# Tuning a nanobody against an ACT domain-containing protein

The target is an ACT domain-containing protein from Acidihalobacter: MNHELQIIARPQTGALERILRTLRVRGFEVQRMHADFDTARERFHLGVWLQGERAPDVLERQLLRLAEVETVLAVHASTRSAAV

The starting nanobody, numbered sequentially rather than by an antibody scheme: QVQLQESGGGLVQAGGSLRLSCAASRSTSRIAAMNWYRQPPGMQRELVATIYRSDKTDYADSVKGRFTISRDRARNTVYLQMNSLKPEDTGVYYCNAERLGRRVGETYNYWGQGTQVTVSS

This is the structural model for those sequences.
Amino acid sequence: MNHELQIIARPQTGALERILRTLRVRGFEVQRMHADFDTARERFHLGVWLQGERAPDVLERQLLRLAEVETVLAVHASTRSAAV
Amino acid sequence: QVQLQESGGGLVQAGGSLRLSCAASRSTSRIAAMNWYRQPPGMQRELVATIYRSDKTDYADSVKGRFTISRDRARNTVYLQMNSLKPEDTGVYYCNAERLGRRVGETYNYWGQGTQVTVSS
């Protein structure tokens, strides 16, 4: 199963490593990653494409437990409906 | 498209309180942060407070301890509670939504029309 997350985080030392560790500990494998730094806001914008067997909703909760993570948005390819 | 409407501004004596509201019409599904800005007379617009999608918050140093940003998700409304108001808090207050684009790093900003706050001595 493939999943896409967009993550906004503060650029604290070790933040990227903690994000990636969280993904791996939860059984997701990073297939592609894109990072961009918003200089006006001093924030990392991180896009990750993941492969894993588990539902990604637990990832959002676990990533938000990191103090530096401000926003997590799951982006689905299309047809899997997310209940509103 | 996100449409924002501010309300709650007015004239208040120094030391008083006001509560601003920002109602969003339309979906907020990709909004990363909601902000309050203010523009004092003859000055540039400045960031006052932020509430992120996670409900974490940030404040400008000049308003810490006096202002509180909050959100009612059921009403799609963000609030700014302003206590211990000072004449230097006078200005037009704007609500702003930061919406994520499809590409990483791509963001769009939506602005309300603004609401006037005047603090008299």
């Amino acid at each position: 199963m493939n999943h896409e997350l967009q993550i906004i985080a503060r650029p604290q030392t070790g933040a990227l490593e903690r994000i990636l560790r969280t993904l791996r500990v939860r059984g997701f494998e990073v297939q592609r990653m894109h990072a961009d730094f918003d200089t006006a806001r001093e924030r990392f914008h991180l896009g990750v494409w993941l492969q894993g067997e588990r539902a990604p909703d637990v990832l959002e909760r676990q990533l938000l437990r990191l103090a530096e993570v401000e926003t997590v948005l799951a982006v689905h390819a299309s047809t899997r409906s997310a209940a509103v | 498209q996100v449409q924002l409407q501010e309300s709650g501004g007015g004239l208040v004596q120094a030391g008083g309180s006001l509560r601003l509201s920002c109602a969003a019409s339309r979906s907020t599904s990709r909004i990363a942060a909601m902000n309050w800005y203010r523009q004092p007379p003859g000055m540039q617009r400045e960031l006052v407070a932020t509430i992120y999608r996670s409900d974490k918050t940030d404040y400008a140093d000049s308003v810490k301890g006096r202002f509180t940003i909050s959100r009612d998700r059921a009403r799609n409304t963000v609030y700014l509670q302003m206590n211990s108001l000072k004449p230097e808090d006078t200005g037009v207050y704007y609500c702003n939504a930061e919406r994520l684009g499809r590409r990483v790093g791509e963001t769009y900003n939506y602005w309300g029309q603004g609401t006037q706050v005047t603090v008299s001595s």

Nothing here is measured: the structures and all effects on binding are computed predictions.

## Step 1: S29I

Binder S29, in CDR1, only grazes target L73. Changing it to isoleucine is expected to leave the complex about as strong as before, so the starting design remains the reference, meaning the best so far. I29 rests against target R80, but that contact apparently adds little.

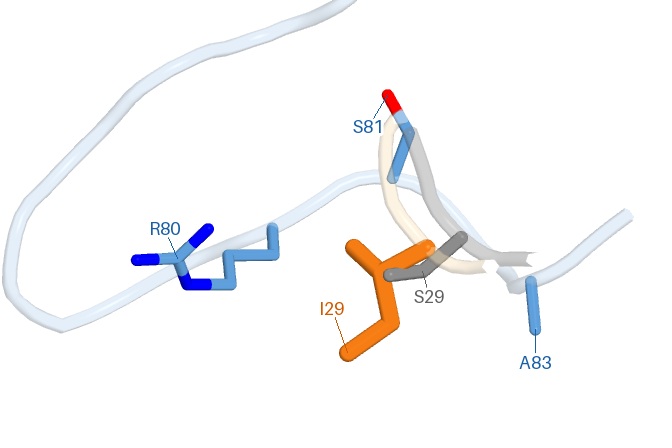
S29I near target R80, S81 and A83, with the old side chain gray, the new one orange and target residues blue. These views use one predicted model apiece and draw its polar contacts as dashes; the text counts only contacts that most of the models share.

## Step 2: K56L

Binder K56, in CDR2, hydrogen-bonds to the backbone of target L64, L66 and V69. With leucine here, the predicted hold is far looser, and the reference stays. The variant cannot be placed reliably on the target. Leucine's side chain cannot donate hydrogen bonds, which probably costs the binder an anchor.

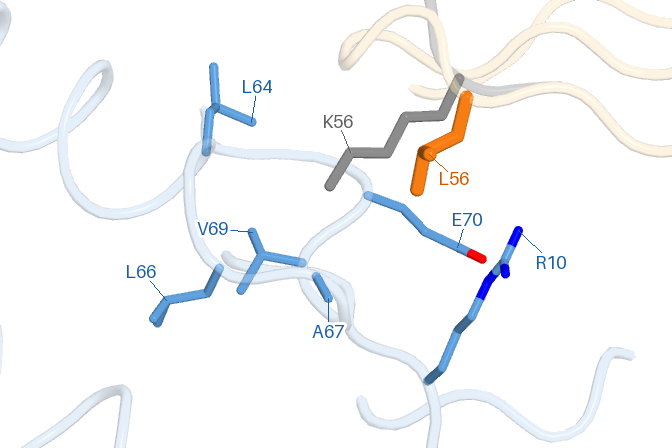
K56L with target L64, L66, A67 and V69.

## Step 3: K56N

The same lysine, bonded to the target backbone, now becomes asparagine. The modelled interface is worse than that of the reference, so K56 stays. Again, no dependable binding position emerges. Asparagine can donate hydrogen bonds, but it is neutral and probably too short to do the lysine's job.

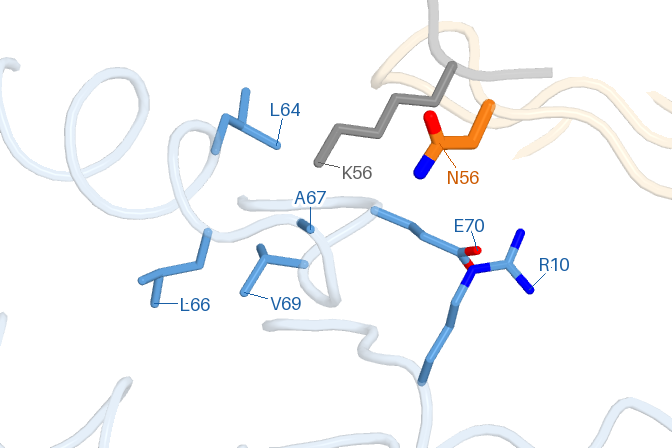
K56N with target L64, L66, A67 and V69.

## Step 4: T50V and S54L

In CDR2, T50 brushes target R41, while S54 lies against target L64 and hydrogen-bonds to the backbone of target E70. Owing to these two changes, the complex is predicted to weaken greatly, and neither is kept. The variant has no trustworthy pose to inspect. Losing the serine hydroxyl is a plausible cause, but the effects cannot be separated.

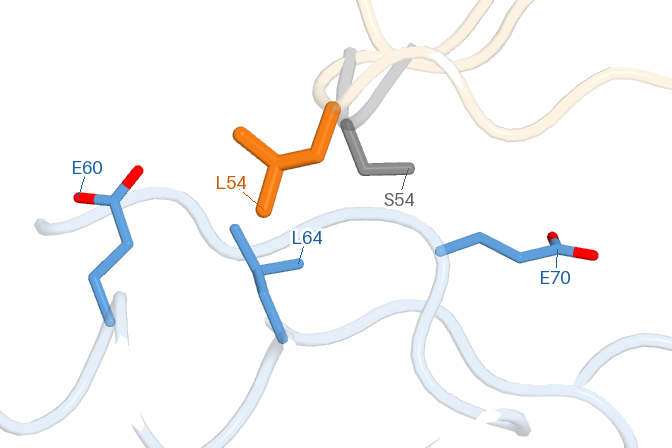
S54L, with the variant laid onto the earlier design's pose, near target E60, L64 and E70.

## Step 5: S29D

Aspartate replaces the binder serine that grazes target L73. In this variant, the computed hold is essentially unchanged, and the reference stands. D29 makes no lasting contact with the target. Since both a greasy and an acidic residue are tolerated, this position seems peripheral.

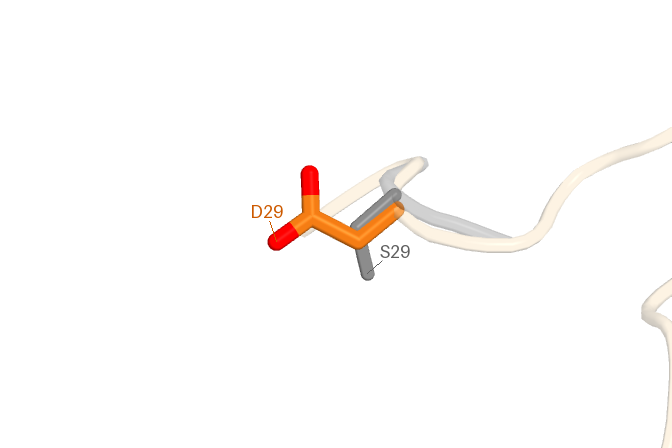
S29D, with no target residue close enough to draw.

## Step 6: G105H

Binder G105, in CDR3, lightly touches target D36 and H45. Histidine here is expected to weaken the complex, so glycine stays. H105 does pack against target D36 and hydrogen-bond to it, so the contacts alone don't explain the loss. The loop may need glycine's small size or backbone freedom.

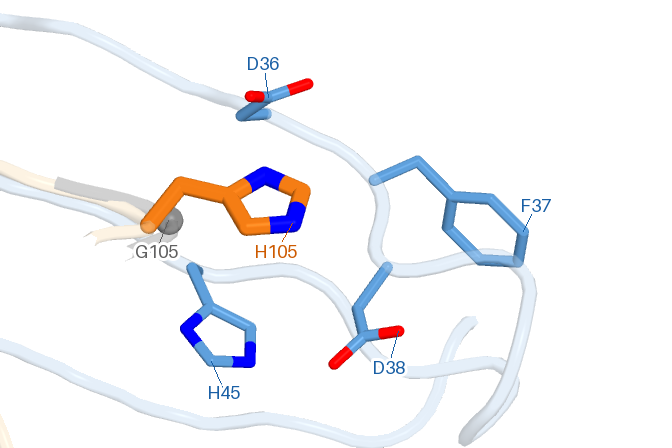
G105H with target D36, F37, D38 and H45.

## Step 7: S54T and G101P

Binder S54 touches target L64 and bonds to the target's E70 backbone, while the backbone of G101 in CDR3 bonds to target Q6. The predicted effect of changing both is a much looser hold, and the pair is dropped.

No reliable arrangement of the complex is found. Threonine's extra methyl may crowd its site, while proline restricts the backbone and removes its NH. Either could be responsible.

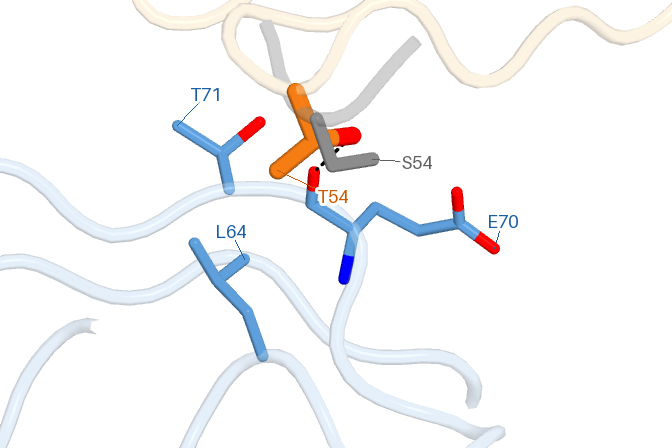
S54T with target L64, E70 and T71.

## Step 8: S29A and A32G

In CDR1, S29 grazes target L73, and A32 both packs against target T71 and makes a backbone hydrogen bond to it. With both changes, the modelled interface is about equal to that of the reference, which stays. A29 still grazes L73, and G32 keeps the bond but loses the packing, suggesting that the methyl at 32 is dispensable.

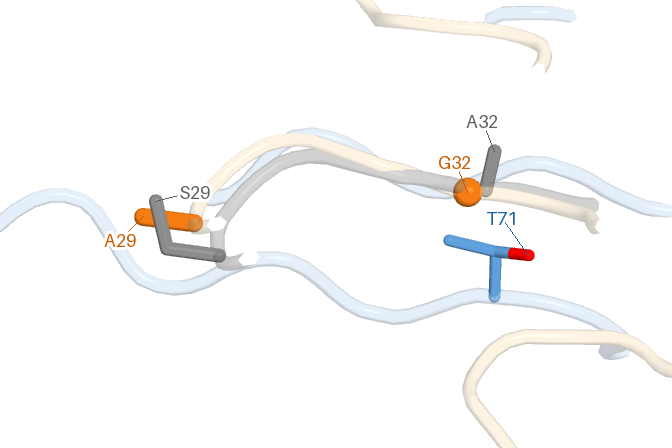
A32G and S29A, with target T71.

## Step 9: N96Q

Binder N96, in CDR3, has no persistent target contact. With the longer glutamine, the complex is predicted to hold together as before, and the change is not adopted. Q96 finds no steady partner either, which probably explains the indifference.

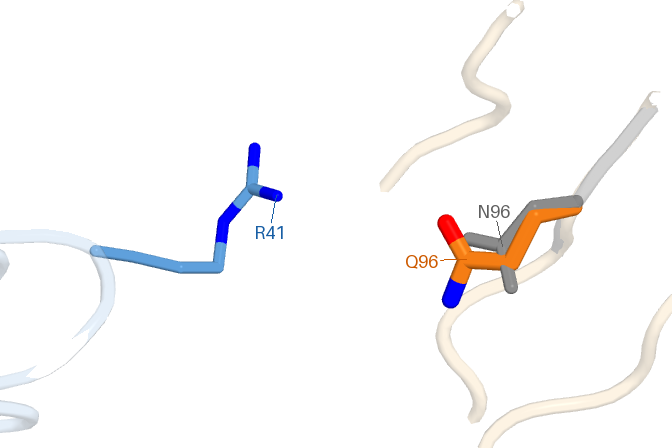
N96Q with target R41.

## Step 10: R102K

Binder R102, in CDR3, hydrogen-bonds through its backbone to target Q6. In the lysine variant, the expected hold is about the same, so arginine stays. K102 makes the same bond, and preserving both the backbone contact and the positive charge seems to be enough.

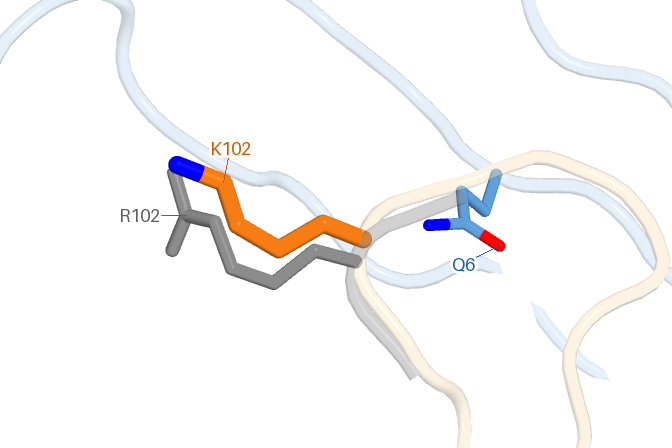
R102K with target Q6.

## Step 11: Y52F

Binder Y52, in CDR2, hydrogen-bonds to target R43 and lies against target E70. Removing its hydroxyl is expected to strengthen the complex, and Y52F becomes the reference.

F52 keeps the E70 packing without the hydrogen bond, and binder D58 loses its salt bridge to target R10. These losses don't explain a gain. Perhaps the hydroxyl costs more to strip of water than its bond repays.

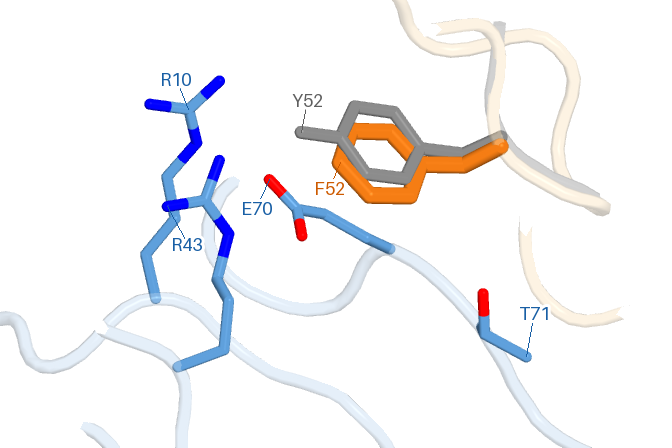
Y52F with target R10, R43, E70 and T71.

## Step 12: F52V and G105S

Binder F52 rests on target E70, and G105 skims target D36 and H45. Changing them together gives a looser predicted hold, so neither change is kept.

V52 still meets E70, and S105 packs and hydrogen-bonds with D36. Binder R30 gains a bond to target Q6 and binder L100 reaches target I8, while binder V104 leaves target L46. Losing the ring may hurt, but so may replacing glycine, as in step 6.

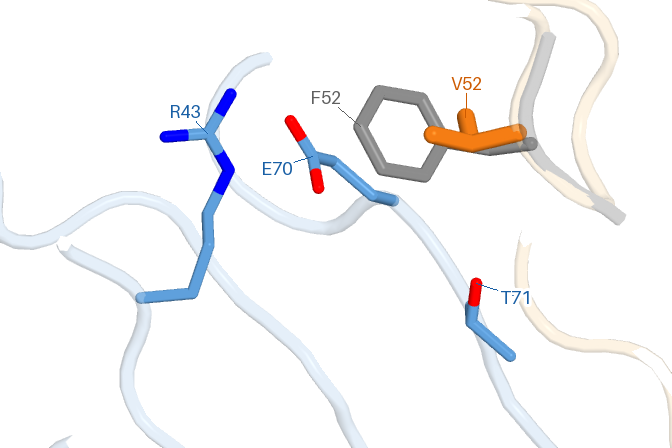
F52V with target R43, E70 and T71.

## Step 13: V104G

Binder V104, in CDR3, sits against target H34, H45, L46 and G47. With glycine, the computed interface is worse than that of the reference, so valine stays.

G104 makes a backbone hydrogen bond to target E4, and binder D58 regains target R10. However, binder R102 loses its bond to target Q6, and binder E98 stops packing against target R41 and lies near the like-charged target D38. In this background, the lost packing and other shifts probably outweigh the gains.

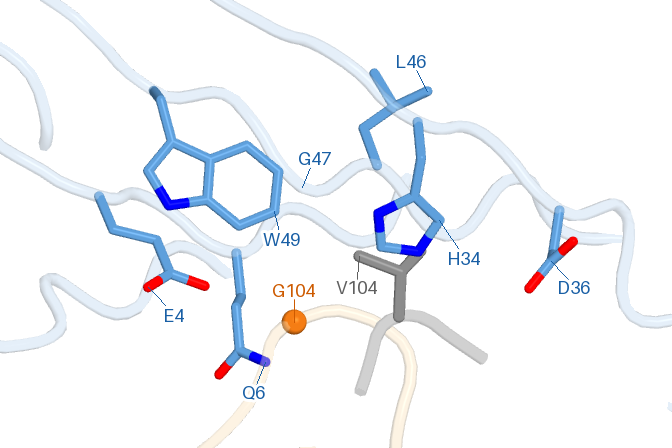
V104G with target E4, Q6, H34, L46 and G47.

## Step 14: K56R

In the reference, binder K56 bonds to the backbone of target L64, L66, A67 and V69, and leans on V69. Owing to the arginine, the modelled complex weakens, and lysine is retained.

R56 bonds to the same four residues, with its packing moved to target A67. Charge alone therefore seems insufficient: lysine's compact ammonium group may fit these backbone carbonyls better than a broad, flat guanidinium.

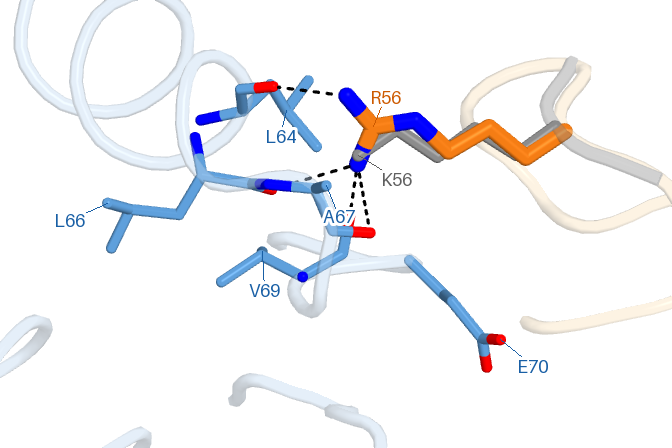
K56R with target L64, L66, A67 and V69.

## Step 15: A32G

Binder A32 makes a backbone hydrogen bond to target T71. In the A32G variant, the predicted hold is stronger, and the change joins Y52F in the reference.

G32 keeps the bond, while packing is lost between binder E98 and target R41 and between binder L100 and target Q6. The contacts offer no clear reason, though glycine may let CDR1 settle more comfortably. The neutral step 8 had Y52 and A29, so context seems to matter.

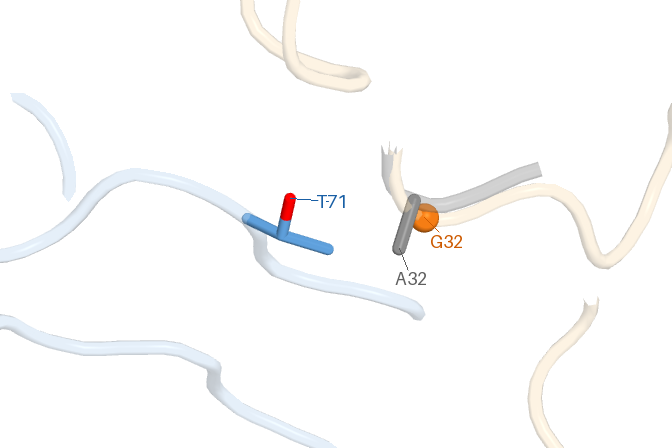
A32G with target T71.

## Step 16: T57A and V104G

Binder T57, in CDR2, has no steady target partner, while V104 lies against target H34, H45 and L46. Together the changes are expected to strengthen the complex, and both enter the reference.

A57 also lacks a steady partner, and G104 only brushes target Q6, H34, G47 and W49. Binder R30 gains a salt bridge to target E4, and F52 gains packing with target I8 and R41. Hydrogen bonds from binder T50, K56 and G101 to target R41, L64 and Q6, respectively, disappear.

The binder appears to reseat itself. Because V104G alone is unfavorable in step 13, the gain may depend on T57A, on G32, or on the combination.

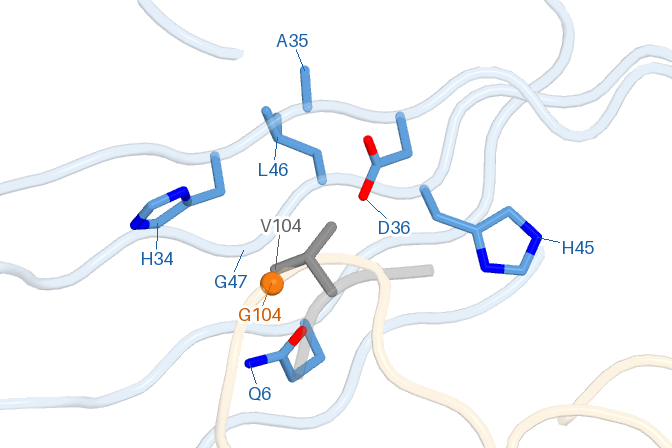
V104G with target Q6, H34, H45, L46 and G47.

## Step 17: R30N

Binder R30, in CDR1, pairs with target E4 and lies against target L73. Changing it to asparagine loosens the predicted hold, so arginine stays. N30 merely grazes L73, although binder L100 and G101 recover their contacts with target Q6. The likely cost is the loss of both charge and reach.

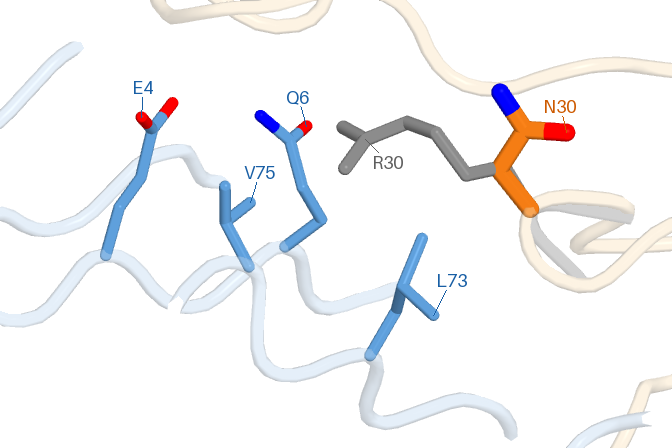
R30N with target E4, Q6, L73 and V75.

## Step 18: G32A

Binder G32, whose backbone bonds to target T71, gets its methyl back. The modelled interface is far worse than that of the reference, and glycine stays.

A32 keeps the bond and binder L100 regains target Q6, but binder R30 loses both its salt bridge to target E4 and its packing with L73. The methyl probably shifts CDR1 enough to pull R30 away.

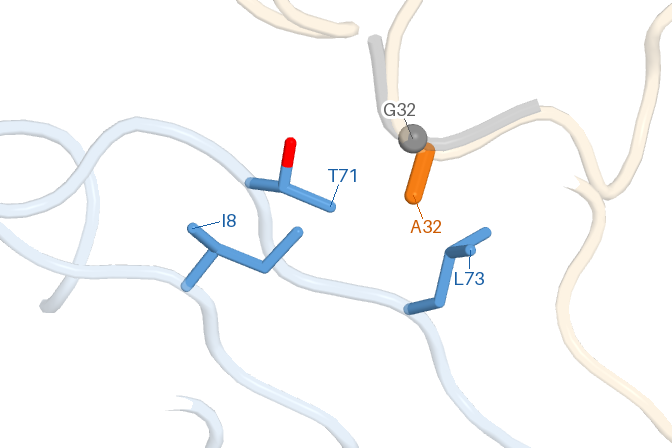
G32A with target I8, T71 and L73.

## What this target wants from a binder

The best design, from step 16, carries A32G, Y52F, T57A and V104G. It is predicted to bind far better than the start, with a confidently modelled interface.

Its sequence: QVQLQESGGGLVQAGGSLRLSCAASRSTSRIGAMNWYRQPPGMQRELVATIFRSDKADYADSVKGRFTISRDRARNTVYLQMNSLKPEDTGVYYCNAERLGRRGGETYNYWGQGTQVTVSS

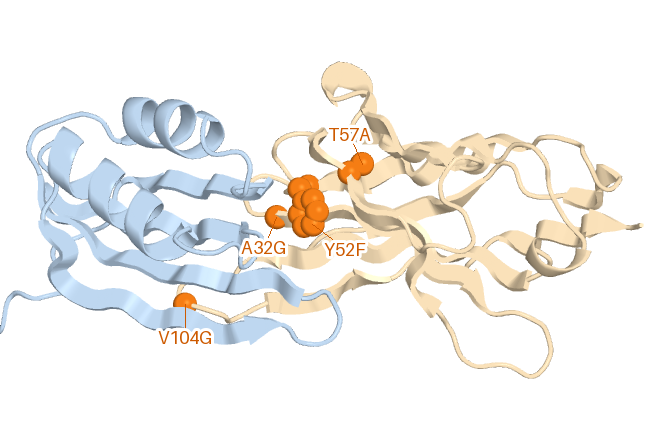
The whole final complex, with the target pale blue, the binder pale orange and side chains that differ from the start as orange spheres.

The predictions favor a CDR2 that grips the target's backbone. Lysine at binder 56 bonds to the target loop at L66, A67 and V69, and outperforms leucine, asparagine and arginine. Binder R53 and S54 engage the adjoining target strand from E70 to V72. At binder 52, phenylalanine is preferred to tyrosine and packs against target I8, R41 and E70.

Complementary charges complete the modelled interface. Binder R30 and R102 pair with target E4, binder D58 with target R10 and R43, and binder E98 with target R41, which also bonds to binder N35. Binder R30 and L100 cover target L73. A long, positive side chain is favored at 30, supported by glycine at 32.

The predictions argue against replacing K56, shortening R30, restoring alanine at 32 or enlarging G105. Binder S54 and G101 also look safer left alone, though they are only changed in paired steps. Binder positions 29 and 96 tolerate the changes tried, while glycine at 104 is favored only in the company of G32 and A57, so it should not be copied on its own.